# Nanobody variants against ribonuclease VapC

The surface that this nanobody covered on ribonuclease VapC from Cyanobacteriota was mostly helical, with contributions from a strand, a loop and the N-terminus. All structures and effects on binding described here were computed, and none was tested by experiment.

Target sequence: MYLLDTNVCIALMKGDRRAALQFNRVFPQCYTTSIVVAELYKGVFGSQQIQRNLQALEELTTYLTVESFDLTAAEEFGRIQAELKQLGRPTGEIDALIAAVARSRSAILVTNNTRHFENIAHLQLEDWLKL

Starting nanobody: DVQLVESGGGLVQPGGSLRLSCAASGFDLGTFASSWFRQAPGKEREFIGAIGKGSGLVYYAVSEKGRFTISRDNSKNTLYLQMNSLRPEDTAVYYCAAVRRPPYSSGNGPDVYWGQGTLVTVSS

A model of the two together, with the target as the first chain:
Amino acid sequence: MYLLDTNVCIALMKGDRRAALQFNRVFPQCYTTSIVVAELYKGVFGSQQIQRNLQALEELTTYLTVESFDLTAAEEFGRIQAELKQLGRPTGEIDALIAAVARSRSAILVTNNTRHFENIAHLQLEDWLKL
Amino acid sequence: DVQLVESGGGLVQPGGSLRLSCAASGFDLGTFASSWFRQAPGKEREFIGAIGKGSGLVYYAVSEKGRFTISRDNSKNTLYLQMNSLRPEDTAVYYCAAVRRPPYSSGNGPDVYWGQGTLVTVSS
Repeated sequence: MYLLDTNVCIALMKGDRRAALQFNRVFPQCYTTSIVVAELYKGVFGSQQIQRNLQALEELTTYLTVESFDLTAAEEFGRIQAELKQLGRPTGEIDALIAAVARSRSAILVTNNTRHFENIAHLQLEDWLKL
Repeated sequence: DVQLVESGGGLVQPGGSLRLSCAASGFDLGTFASSWFRQAPGKEREFIGAIGKGSGLVYYAVSEKGRFTISRDNSKNTLYLQMNSLRPEDTAVYYCAAVRRPPYSSGNGPDVYWGQGTLVTVSS
């Protein structure tokens, strides 16, 4: 299973060919989380092309399953933040919430910002935007 | 239990048409994203396109080239692939897939369900 982060979803919405090729390859196994969709809506309503970008986001969510942030992910978020605090390697709270969803489901987190997540144990990463 | 069953495959002449069906049971197909794939002998499985949940919006792979149409009939719980202007290189086993979202209390991510496939042969 592949959890797509915010930047990967943006790349798909913009028609990035690298992201599209990987998405087509593993399409049935792809999903995202409501945390990512919240960031996407923030971007849409902060943009100069709200109607166009809203349509693109709504189209994406018809193909991509959106998982709610549940109690299992909430527990995992607490564990991740405690682990990172012990390492002295904090990460942003949004990134930790996304990582918690991925790790609670044993999913591969798809991101082009792999350094943001590299200190989180037992989290598989893929970068679909690298050359 | 969740099940997808393809039908409508067979032998067809070049330039012909064929409609494939994928009947779903055990879940409401309209609440999931659904897709068609194909696999020719000795090749990797190829994505054809997908239909979104609810709205019926269709996404096609760039290589599709406009000969294929994906549709869904929610009243029959069935996904369709209409194939026109068939060519010998369209010979493959055709598969449908659906992405099931697990219940909120589950620790599992989305389940993927595959049909068993239906063979399409395009030959003179």

Numbering is sequential along each chain and follows no antibody scheme. Every mutation was made in the binder, on the best design so far, called the reference, and each variant was compared with that reference.

## CDR3 near target R105

N108P replaced a CDR3 asparagine whose backbone hydrogen-bonded to target R105. The variant scored level with the starting design, which remained the reference. Proline made no lasting target contact, while binder L57 gained a backbone hydrogen bond to target Y63. The lost bond may have mattered little, or the new one may have offset it.

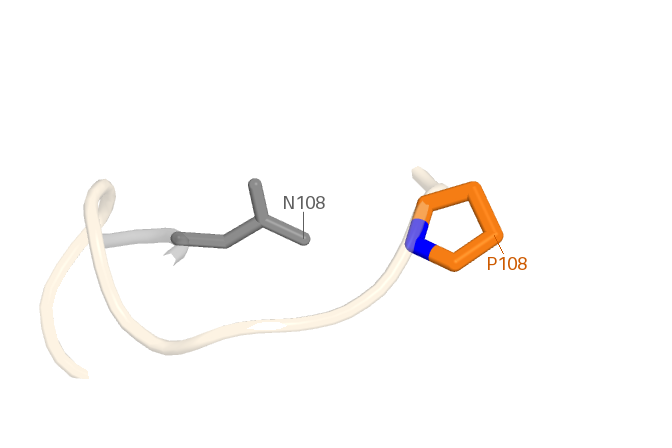
N108P, with the old binder laid onto the new pose, the old side chain gray and the new one orange; target residues, blue in close-ups, were too distant to draw. Here and below, any dashes link polar atoms that lie close in one sampled model; some don't hold up in repeat predictions, and the text doesn't count them.

S106L put leucine in place of a CDR3 serine that had no consistent contact with the target. It scored below the reference. The binder could not be placed reliably, so no contacts explained the drop.

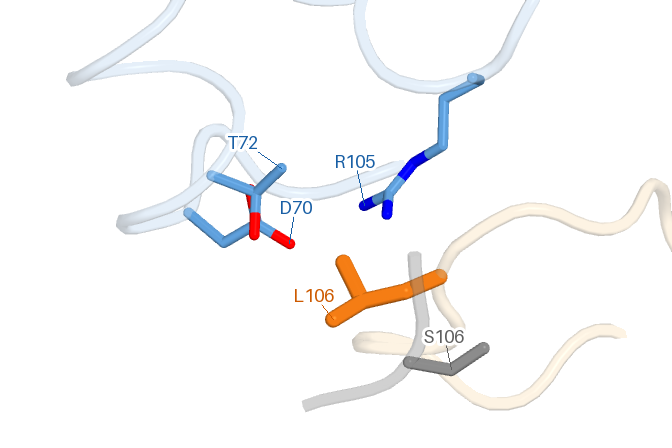
S106L with target D70, T72 and R105.

N108Y tried an aromatic ring in place of the asparagine whose backbone bonded to target R105. The two designs scored about alike, and the reference was kept. Tyrosine rested against target R105 without the hydrogen bond. As proline had also been tolerated, this side chain probably contributed little.

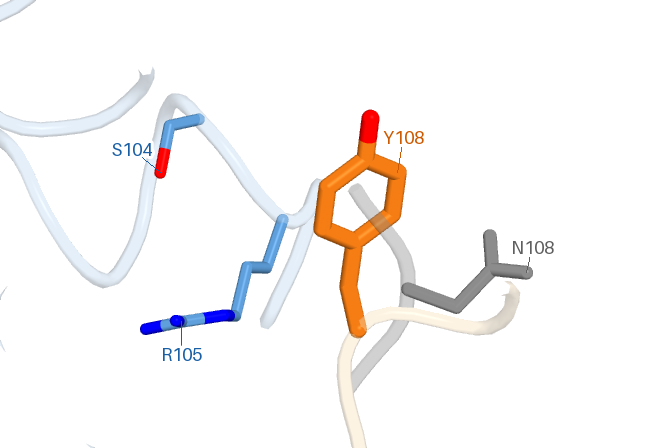
N108Y beside target S104 and R105.

## CDR2 against target T62 and Y63

L57P changed a CDR2 leucine that lay against target E59. This variant scored far above the reference and replaced it. Proline kept that contact, added packing with target T62 and Y63, and formed a backbone hydrogen bond to the latter. Further away, binder R101 gained a salt bridge with target E67, and binder P110 reached target M1. Proline restricts the backbone, and it may have held CDR2 in a shape that fitted this helix.

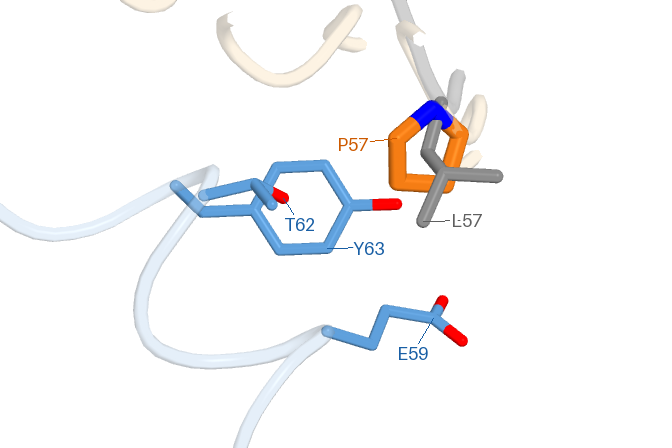
L57P with target E59, T62 and Y63.

G52S added a side chain to a CDR2 glycine that only grazed target T62 and Y63. It scored far below the reference, which now carried L57P. Serine pressed against target T62, and the binder adopted a different pose. The loop probably needed either the small size of glycine or its unusual backbone freedom.

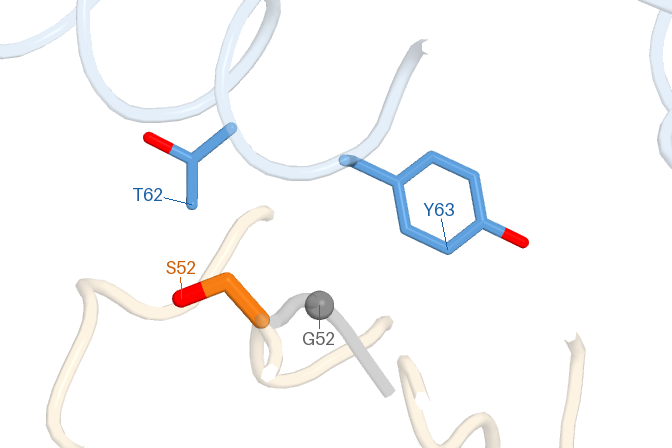
G52S beside target T62 and Y63.

## CDR3 over target M1 and T65

P110W exchanged a CDR3 proline, in contact with target M1 and T65, for tryptophan. The result was a score below the reference. Tryptophan kept both partners, and binder V62 gained contacts with target A20, L21 and N24. However, packing was lost between binder P57 and target T62, and between binder Y59 and target N24. The large ring may have tilted the binder, trading useful contacts for poorer ones.

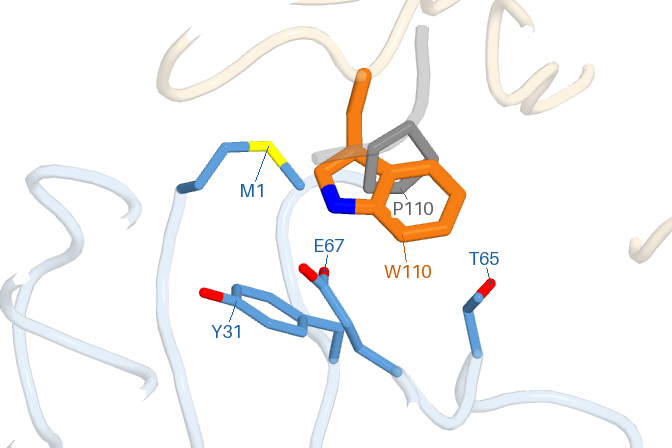
P110W with target M1, Y31, T65 and E67.

## The patch around target F27, P28 and Y63

A33V enlarged a CDR1 alanine that sat against target F27 and Y63. The variant scored far below the reference. Valine kept only target Y63, and the pose shifted: binder K53, P57 and Y59 lost their packing with target T62, Y63 and N24, respectively. There seemed to be little room for more than a methyl group beside the two aromatic rings.

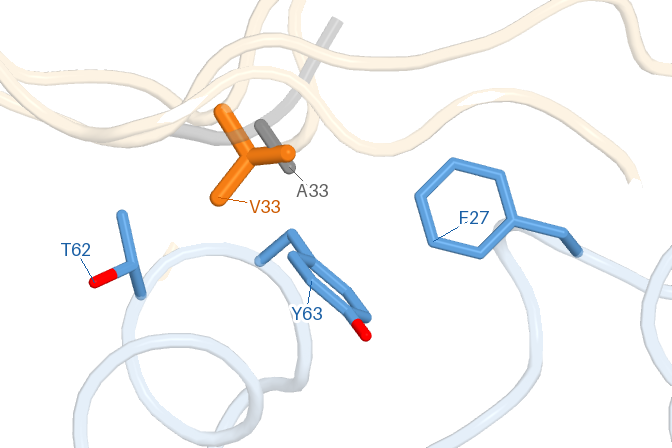
A33V with target F27, T62 and Y63.

Y59R replaced a CDR2 tyrosine that touched target F23, N24 and Y63 and hydrogen-bonded to the asparagine. Its score fell far below that of the reference. No dependable pose emerged, but a flexible, charged side chain was plausibly a poor substitute for a ring on this partly aromatic surface.

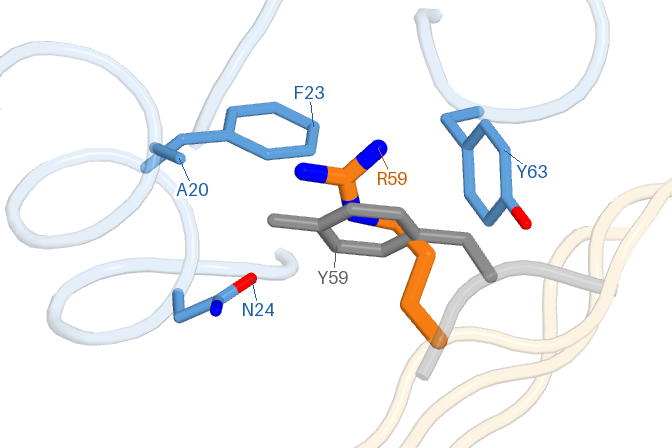
Y59R with target A20, F23, N24 and Y63.

V112L lengthened a CDR3 valine that rested on target P28. It scored below the reference, although leucine kept that contact and also reached target Q29. The contacts alone did not explain the decline.

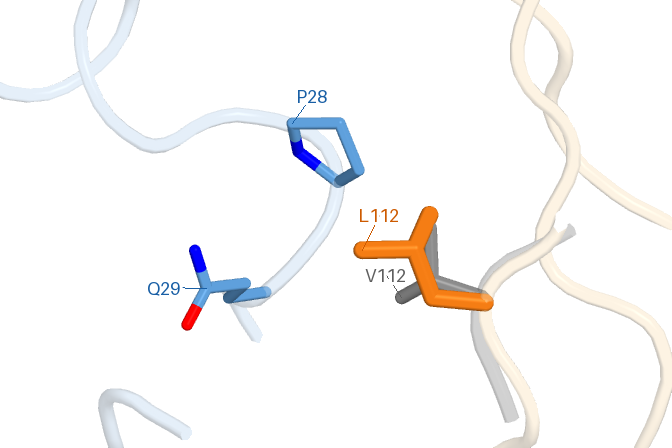
V112L beside target P28 and Q29.

V99I added one carbon to another CDR3 valine lying on target P28. The reference scored above this variant and was retained. Isoleucine touched both target F27 and P28, so the extra reach brought no benefit, perhaps because valine already filled the space adequately.

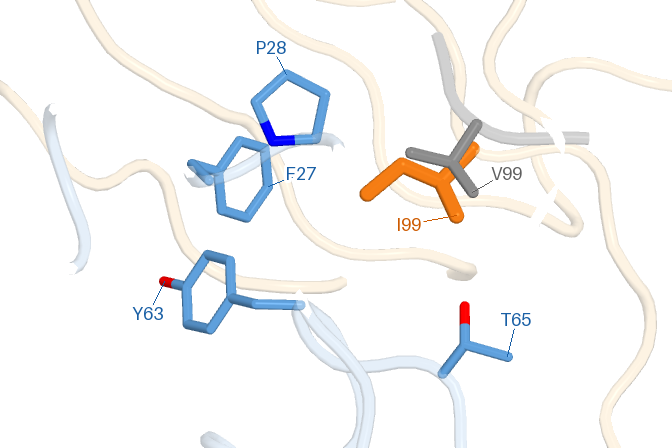
V99I with target F27, P28, Y63 and T65.

S35F placed an aromatic ring where a CDR1 serine had touched target F27. This scored below the reference. Phenylalanine contacted target F27 and P28, and binder A50 gained target Y63. Meanwhile, binder P57 lost its packing with target T62, binder Y59 lost its packing with target N24, and the salt bridge from binder R101 to target E67 broke. Added bulk here probably disturbed the fit across the interface.

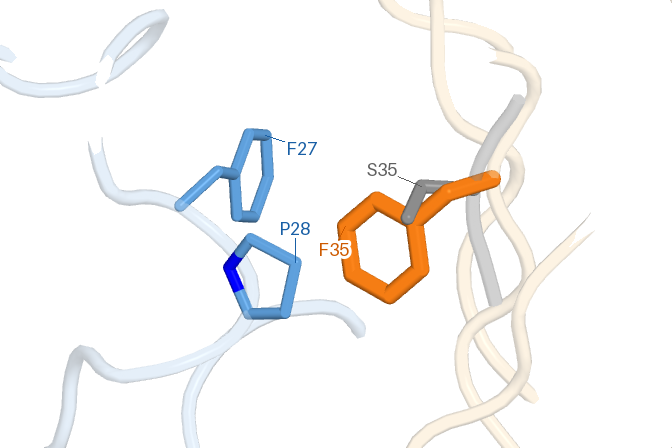
S35F beside target F27 and P28.

S35W put a still larger ring in place of the same serine against target F27. It scored far below the reference, and its pose was uncertain. Together with the phenylalanine variant, this suggested a tight space in which the penalty grew with side-chain size.

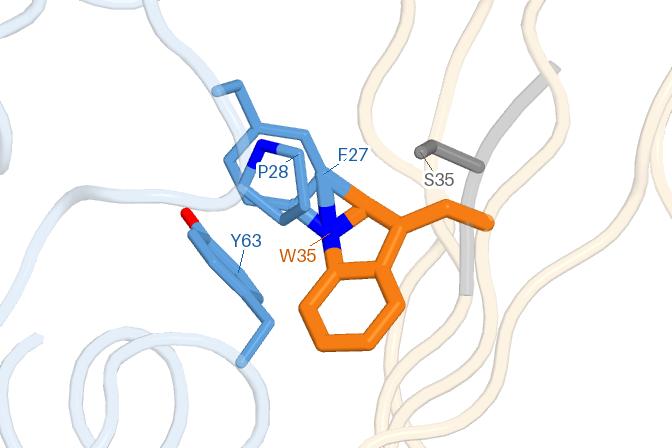
S35W with target F27, P28 and Y63.

V58T swapped a methyl group for a hydroxyl on a CDR2 valine that only brushed target Y63. The variant scored above the reference, and V58T was carried forward with L57P. Threonine formed a backbone hydrogen bond to target Y63. Since the bond came from the main chain, the side chain probably helped indirectly, by adjusting the local shape of CDR2.

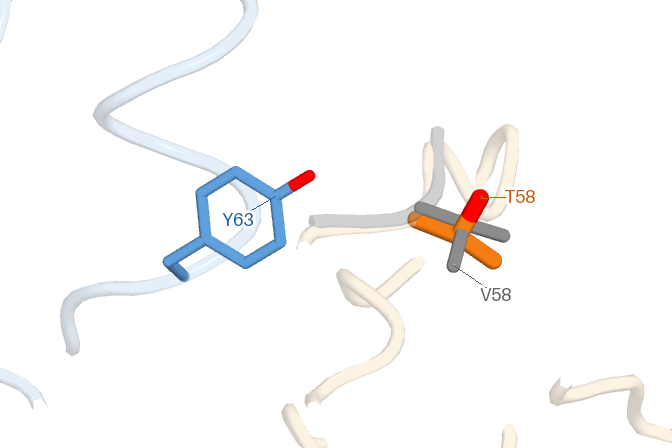
V58T beside target Y63.

A33Y introduced tyrosine at the CDR1 alanine that touched target F27 and Y63. It scored far below the new reference and gave no trustworthy pose. As with valine, crowding was the likely cause: aromatic neighbours can favor another ring only if there is room for it.

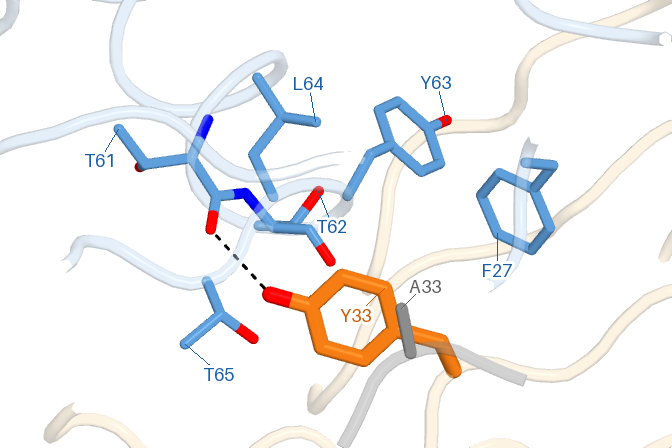
A33Y with target F27 and the stretch from T61 to T65.

Y59H substituted a smaller ring for the tyrosine that contacted target F23, N24 and Y63. The score came out below that of the reference. Histidine kept the hydrogen bond to target N24 and the contact with target Y63, but no longer packed against target F23 or N24. New contacts from binder A50 to target Y63 and from binder P110 to target Y31 apparently did not compensate. Both substitutions at this position suggested that the full tyrosine ring mattered, beyond the ability to hydrogen-bond.

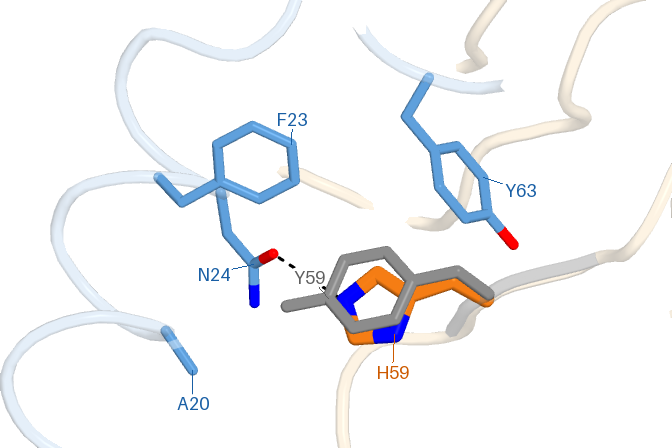
Y59H with target A20, F23, N24 and Y63.

V99I, at the valine resting on target P28, was tried again with V58T present. This time it scored about level with the reference and was not kept. Isoleucine made only glancing contact with target P28, C30 and T65. In neither background did the extra carbon offer an advantage.

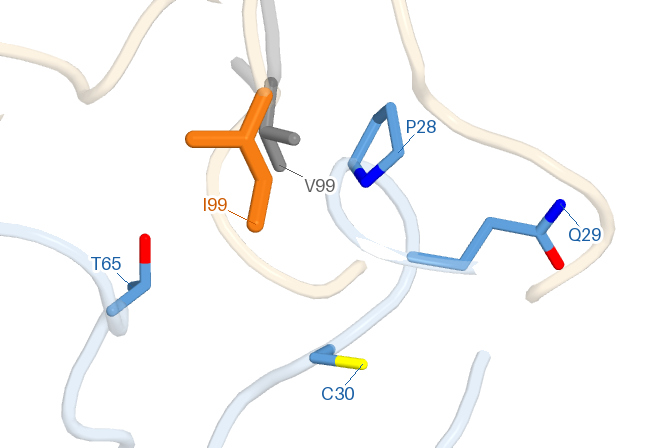
V99I with target P28, Q29, C30 and T65.

## Binder positions beside target T65 and Y63

R100G removed the side chain of a CDR3 arginine that had no persistent target contact. Scoring above the reference, the variant took its place. Glycine itself only skimmed target T65, but binder A50, N108 and P110 gained packing with target Y63, R105 and Y31, respectively, while binder V112 lost target Q29. Less bulk or a freer backbone may have let CDR3 settle against the target, though loss of the charge could also have contributed.

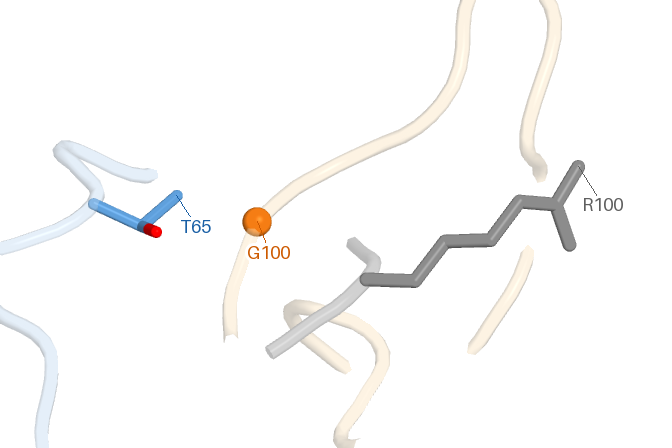
R100G beside target T65.

I51T put a smaller, polar residue in place of a CDR2 isoleucine that scarcely reached target Y63. It scored on a par with the reference, which was retained. Threonine was equally marginal, and packing was lost between binder A50 and target Y63, and between binder P57 and target T62. The side chain seemed to have little direct role at the interface.

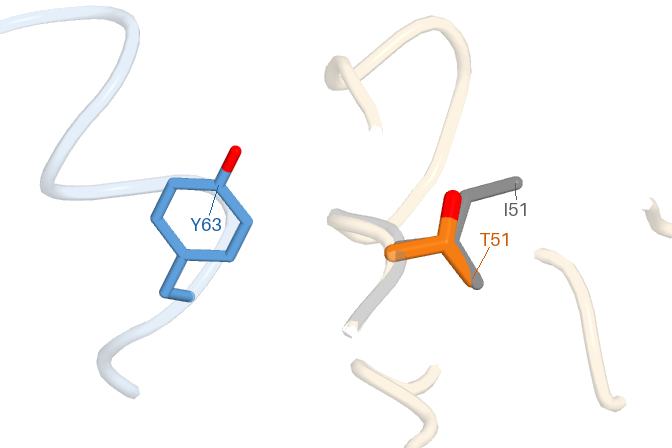
I51T beside target Y63.

## The whole interface

The best design was L57P/V58T/R100G. It scored far above the start and had a confidently predicted interface, although the hydrogen bond from binder T58 was not among its final contacts.

Final nanobody: DVQLVESGGGLVQPGGSLRLSCAASGFDLGTFASSWFRQAPGKEREFIGAIGKGSGPTYYAVSEKGRFTISRDNSKNTLYLQMNSLRPEDTAVYYCAAVGRPPYSSGNGPDVYWGQGTLVTVSS

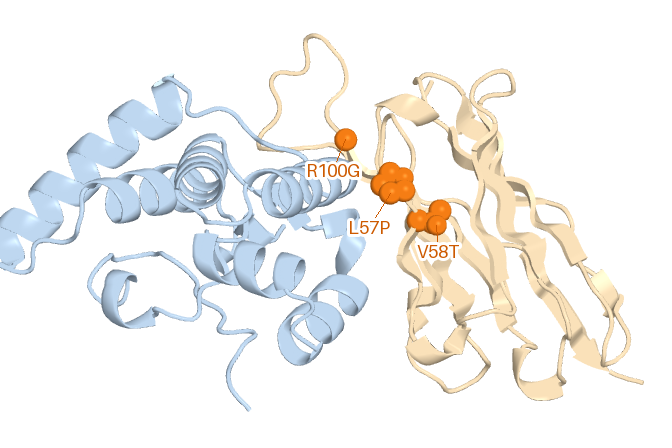
The final complex, with the target pale blue, the binder pale orange and the side chains that differ from the start as orange spheres.

The predictions favored a close fit around target F27, P28 and Y63. Small binder residues A33, S35 and A50 met the target's aromatic rings, with binder F47 alongside, while binder F37, A97, V99, V112 and W114 surrounded target P28 with nonpolar surface. In CDR2, the preferred residues were glycine at 52, next to the backbone bond from binder K53 to target T62, then proline at 57, threonine at 58 and tyrosine at 59. In CDR3, they were glycine at 100 and proline at 110, with binder R101 pairing with target E67. Binder positions 51 and 108 tolerated the changes tried.

The predictions argued against enlarging binder positions 33, 35 and 52 or replacing binder Y59, and extra bulk at 99, 106, 110 or 112 was at best neutral. Predicted binding improved through mutations that seemed to adjust loop shape, whereas larger side chains often gained a contact without improving the design.